The target is a flavin reductase like domain-containing protein: MKRPWNIISPPVYSLLTYDEQGKVNMNICTYVSAVSMKPKMYSIAIDYTTKTYKNLEKSSKVVLQLLSASNLKVIRKLGKISGKLFDKDRYLNSYNLLQSWKDYNVLKDTCALIELEKKSVVNNHGDHAIFFFDVTGFKTISEKNVLSFQDLVDNRIIL

The starting binder is a nanobody (VHH): EVQLVESGGGLVQPGGSLRLSCAASGFTVSDFATSWVRQAPGKGLEWIGRIAPHGTTDYNPSLKSLVTISRDNSKNTLYLQMNSLRAEDTATYYCAKARHPGALGGPGTDGLAYWGQGTTVTVSS

A model of the two together, with the target as the first chain:
Amino acid sequence: MKRPWNIISPPVYSLLTYDEQGKVNMNICTYVSAVSMKPKMYSIAIDYTTKTYKNLEKSSKVVLQLLSASNLKVIRKLGKISGKLFDKDRYLNSYNLLQSWKDYNVLKDTCALIELEKKSVVNNHGDHAIFFFDVTGFKTISEKNVLSFQDLVDNRIIL
Amino acid sequence: EVQLVESGGGLVQPGGSLRLSCAASGFTVSDFATSWVRQAPGKGLEWIGRIAPHGTTDYNPSLKSLVTISRDNSKNTLYLQMNSLRAEDTATYYCAKARHPGALGGPGTDGLAYWGQGTTVTVSS
């Protein structure tokens, strides 16, 4: 019998952040919830040890990317190695995997792009900080083929 | 189109103060990090500091006590306040915008994509 948090397969997102030098970083995240309608807001839990967390310490403008099945190969590469040890920016540019949206370097072939502005952080003494964001822009690309957590399991990207 | 126009330069005596302005158009100054950078005659570019979209400032440690960066969102304008000016502060002063909304563009000049033409400050008796 599955543990309660493994019963429902959540959609898979990638959070785009930039470091201080303007290099792009992208993670894999599933701890994502819409948490307000007016204003439209999201909560995202981010592991304290990640480059994403470090980028968010100083920067407030980010893009939440709802991934599609077409993004699976890219996410396999991005998910294996920390952005602290691997130049994800160079990888993404070298393979022509990015496009411009609102002056961000976003992935091609996603289901949706959601521009977020950081409003607050709650440190909850677990392994993740909880960030709250306002939605400041969005684009829906495809309502079909949303990448799921089960797709990552089935493709052995996670155990 | 993105434009940045610096103004307020000129001749100032040693020990004086000066406030430079950077009028921005083609983008909202609260959406992007913006930096001040200077270049003394015959020298390389020296990053002074930046202001992030939410107003947080960071400075070159060697200049931190002499400068203050601020922003007026209603005028879409950034400012550089300089105090206790010395002859070595003689330079052309630029403002520059980060390329991406989430990118800060510094320390240094990497990640700064759009530059003004500069305004010249001369500190001399």

The site comprises the target's Y18–G22, K58–K61 and K102–N105 stretches, plus E117. Mostly strands and loops, with K58 in a helix, it mixes charged and polar side chains with tyrosine rings. Residues are numbered sequentially along each chain, without an antibody scheme. All structures and binding outcomes here are computed, and none has been checked by experiment.

The starting design, our initial running best, has no reliable modelled position on the target, so its contacts are unknown.

## Variant 1: D58E/P101A

The binder's D58 in CDR2 gains a methylene, and P101 in CDR3 loses its ring. Neither has known contacts. Predicted affinity falls. The variant cannot be placed reliably either, and the two effects cannot be separated.

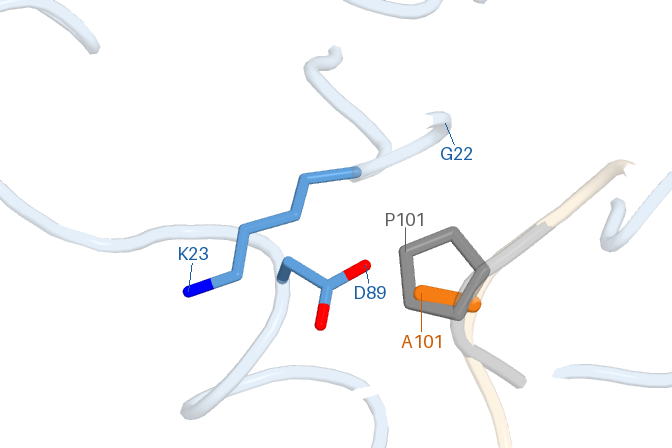
P101A, with the old binder laid onto the new pose, shows the old side chain in gray, the new in orange and target G22, K23 and D89 in blue. The close-ups each come from a single predicted structure, whose polar contacts are dashed; only those that persist from model to model count as bonds in the text.

## Variant 2: F32H/P101D

Binder F32 in CDR1 becomes a smaller, more polar ring, while P101 becomes an acid. Their original partners are unknown. Predicted binding is reduced, with no dependable contacts to explain why.

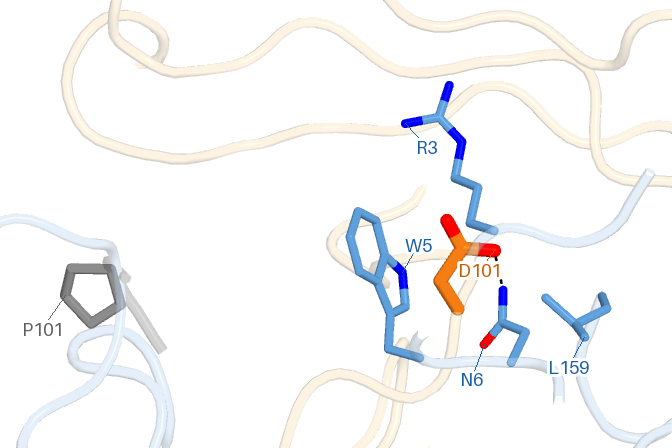
P101D is shown with target R3, W5, N6 and L159, the old binder laid onto the new pose.

## Variant 3: F32L

Here binder F32, still without an assigned partner, stays hydrophobic but loses its aromatic ring. Predicted affinity falls. Placement remains uncertain, though this isolated change suggests that hydrophobicity alone is not enough here.

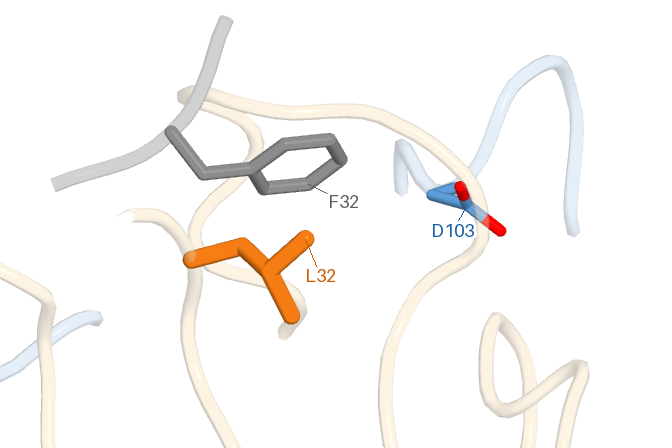
F32L is shown with target D103.

## Variant 4: D58E/P101V

The longer acid at binder position 58 now accompanies a branched valine at 101, again with no prior contacts to consult. The result is reduced predicted binding and an unresolved interface. Every P101 replacement so far has fared worse, but always alongside another change.

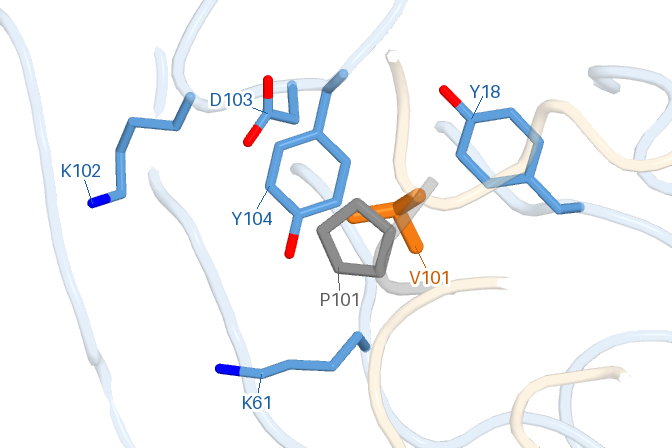
P101V appears with target Y18, K61, K102, D103 and Y104.

## Variant 5: G102F

A bulky ring replaces the binder's G102, a CDR3 glycine with no established contacts. Predicted affinity falls. Crowding is plausible, but there is no trustworthy complex in which to check.

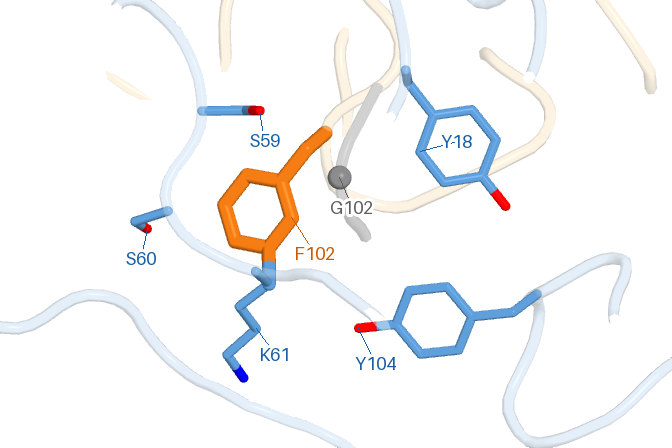
G102F appears with target Y18, S59, S60, K61 and Y104.

## Variant 6: G102S

The same glycine takes a small, polar side chain. Predicted binding is reduced, and placement stays uncertain. Since large and small replacements both lose, the loop may need glycine's backbone freedom or lack room for any side chain.

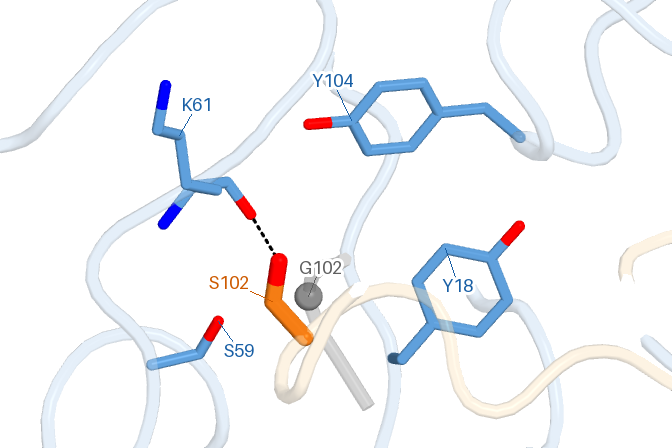
G102S is drawn with target Y18, S59, K61 and Y104.

## Variant 7: P53S

Serine replaces the binder's P53 in CDR2, whose contacts are likewise unknown. Predicted affinity rises sharply, and this becomes the running best.

The nanobody now has a credible modelled position, with its S53 resting against target K61. Proline restricts the backbone and lacks an amide hydrogen, so serine may let CDR2 adopt a shape that fits the site.

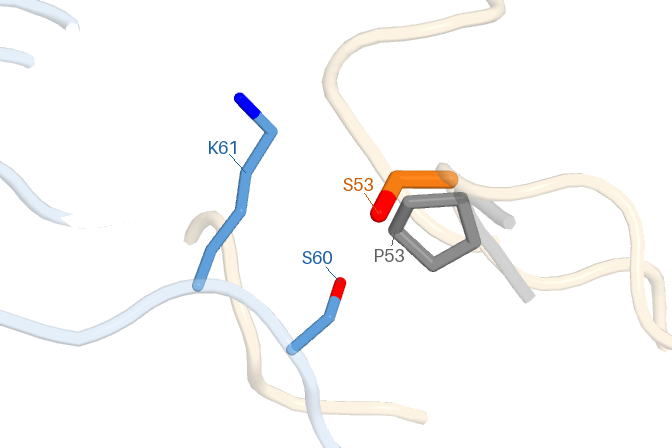
P53S is drawn with target S60 and K61.

## Variant 8: H54S/G106P

In the running best, which now carries P53S, binder H54 hydrogen-bonds to target S60, and binder G106 grazes target E20 and Q21. With both changed, predicted binding is greatly reduced.

The complex is no longer well defined. Serine may be too short to reach target S60, or proline may distort CDR3; either could account for the loss.

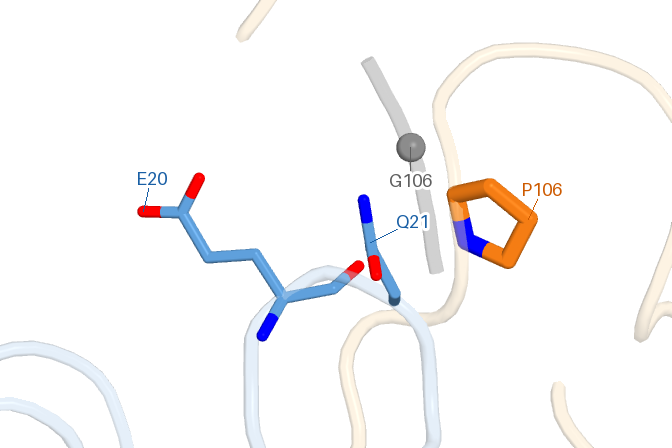
G106P is shown with target E20 and Q21.

## Variant 9: H100M

Binder H100 in CDR3 lies against target Y18 and hydrogen-bonds to the target's Y18, N105 and D103 backbone. With methionine in its place, predicted affinity falls steeply.

No reliable placement remains. Methionine offers hydrophobic surface but lacks histidine's flat ring and hydrogen-bonding nitrogens, which probably anchor the loop.

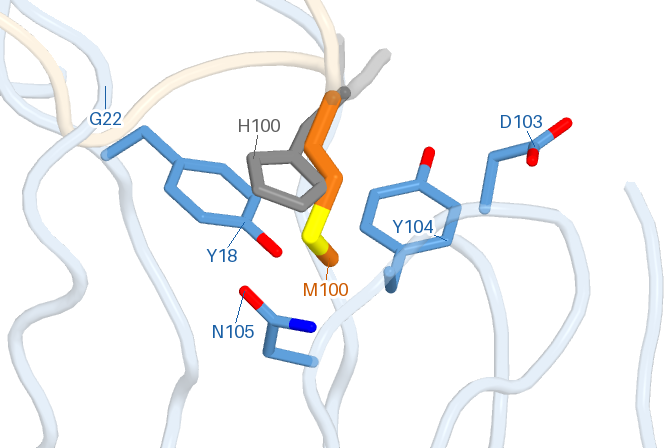
H100M, laid onto the earlier design's pose, appears with target Y18, G22, D103, Y104 and N105.

## Variant 10: L104P

Proline replaces binder L104, a CDR3 residue touching target E20 and K58. Predicted binding is improved, and L104P joins P53S in the running best.

The proline sits against target D19 and E20. Binder R50 trades its salt bridge with target E20 for a hydrogen bond to the target's K58 backbone, and binder G105 loses its backbone-to-backbone hydrogen bond with target E20. The compact ring may hold CDR3 in a shape that outweighs those losses. Notice that a change in one loop can rearrange another loop's contacts.

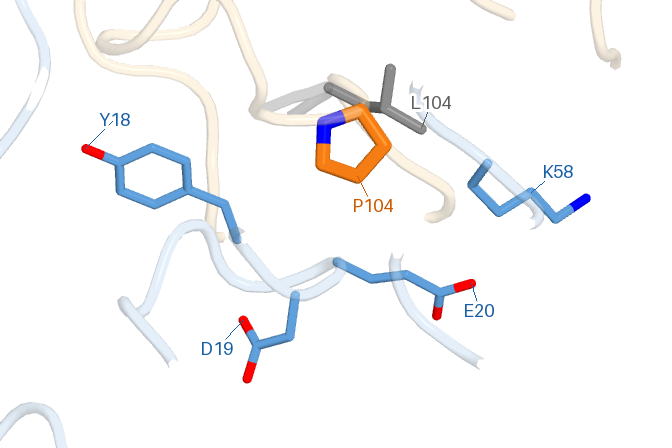
L104P is shown with target Y18, D19, E20 and K58.

## Variant 11: V29I/F32Y

Both changes lie in CDR1, where V29 makes no lasting target contact and F32 leans against target D103. Predicted affinity rises, so both are carried forward.

Binder Y32 hydrogen-bonds to target D103, and binder R99 gains a salt bridge to the same acid. Tyrosine keeps the ring while adding a hydroxyl suited to a carboxylate. That makes it the likelier contributor, although binder I29, still without a steady contact, could help shape the loop.

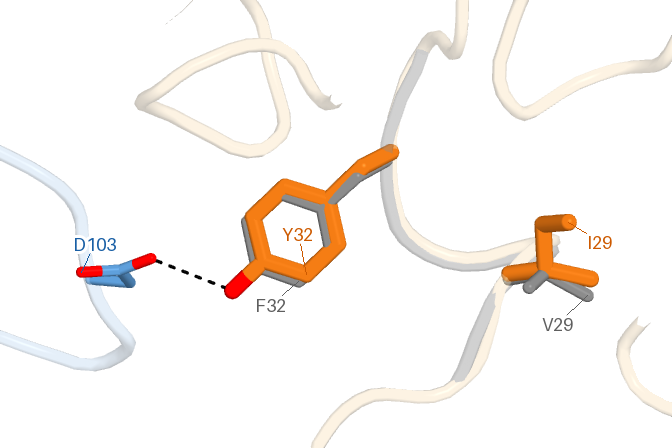
F32Y and V29I are drawn with target D103.

## Variant 12: S53A/G111P

Binder S53 contacts target K61, while G111 in CDR3 brushes target E20, Q21 and G22. Changing them to alanine and proline leaves predicted binding greatly reduced.

Binder A53 only skims target K61, P111 has no lasting contact, and the R99 salt bridge to target D103 disappears. The missing hydroxyl, a strained CDR3 or both may be responsible.

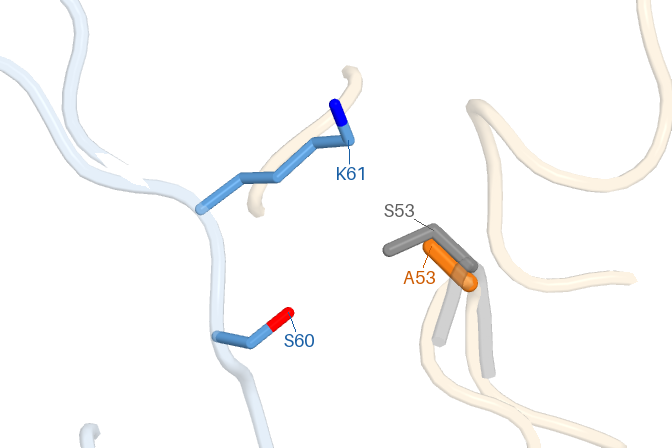
S53A appears with target S60 and K61.

## Variant 13: R50Q/G102E

Binder R50 in CDR2 hydrogen-bonds to the backbone of target K58, and the backbone of binder G102 bonds to target S59. These changes remove a positive charge and add a negative one. Predicted affinity falls sharply, and the binder's position becomes uncertain. This fits the earlier preference for glycine at 102, though losing the arginine may also matter.

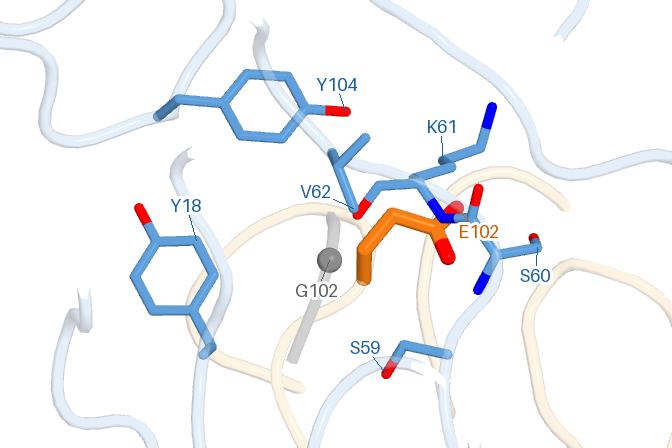
G102E, laid onto the earlier design's pose, appears with target Y18, S59, S60, K61, V62 and Y104.

## Variant 14: P104R

Binder P104 rests on the target's acidic D19 and E20, and arginine brings the opposite charge. Predicted binding is greatly reduced, with no dependable interface left. Loop shape seemingly matters more here than matching charges.

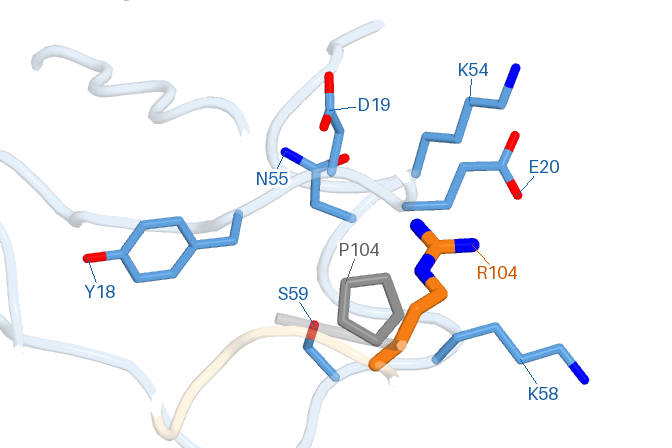
P104R is shown with target Y18, D19, E20, K54, N55, K58 and S59.

## Variant 15: R99F/P104Y

Aromatic residues replace binder R99, the salt-bridge partner of target D103, and binder P104, which touches target D19 and E20. There is a large fall in predicted affinity, and the complex is poorly defined. Phenylalanine cannot form the salt bridge and tyrosine lacks proline's constraint, so either may be costly.

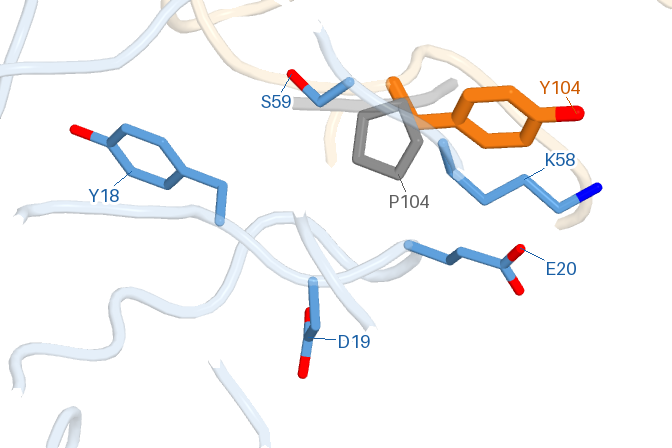
P104Y is drawn with target Y18, D19, E20, K58 and S59.

## Variant 16: D110E

Binder D110 in CDR3 lies against target Q21, and glutamate lengthens it while keeping its charge. Predicted binding is essentially unchanged, so the running best keeps aspartate. The glutamate touches the same target residue, suggesting that either length fits.

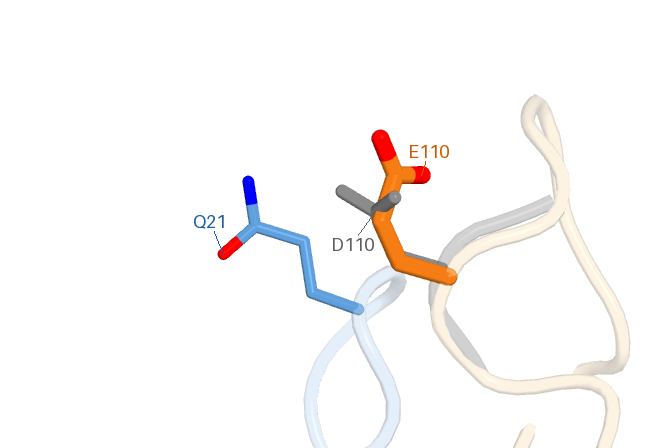
D110E is shown with target Q21.

## The final design

The overall best is variant 11, carrying V29I/F32Y/P53S/L104P: EVQLVESGGGLVQPGGSLRLSCAASGFTISDYATSWVRQAPGKGLEWIGRIASHGTTDYNPSLKSLVTISRDNSKNTLYLQMNSLRAEDTATYYCAKARHPGAPGGPGTDGLAYWGQGTTVTVSS

Its predicted binding is greatly improved over the start, although the modelled interface is only moderately certain.

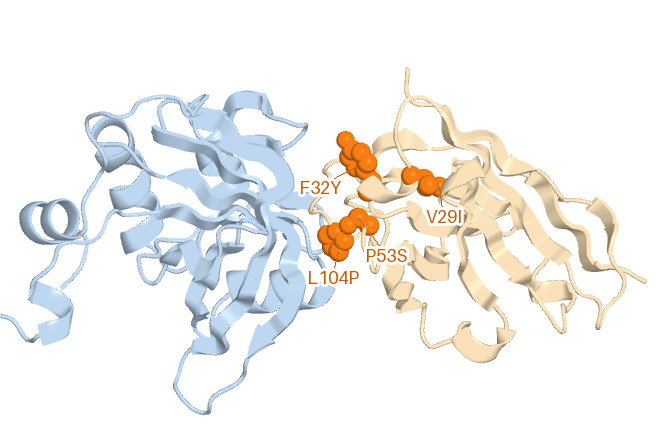
The whole final complex shows the target in pale blue and the binder in pale orange, with side chains that differ from the start as orange spheres.

## What this target wants

The predictions favor a precisely shaped CDR3. Binder H100 supplies a hydrogen-bonding ring near target Y18, D103 and N105, G102 offers its backbone to target S59, and a compact proline at 104 fits against target D19 and E20. Binder P101, A103, P107 and D110 add packing, with either acid tolerated at 110.

Around target D103, the favored combination is a hydroxyl-bearing ring at binder position 32 and a positive charge at 99. Along target K58–K61, it is the binder's small, polar S53 with the hydrogen-bonding R50 and H54. Support for binder Y32, R50, H54 and R99 comes from paired changes and is less certain.

The predictions argue against proline at binder position 53, a side chain at 102, methionine at 100, leucine at 32 and arginine at 104, despite the nearby target acids. New prolines at 106 and 111 also appear in variants with much lower predicted affinity, so stiffening is favored only where it seems to suit the loop's shape.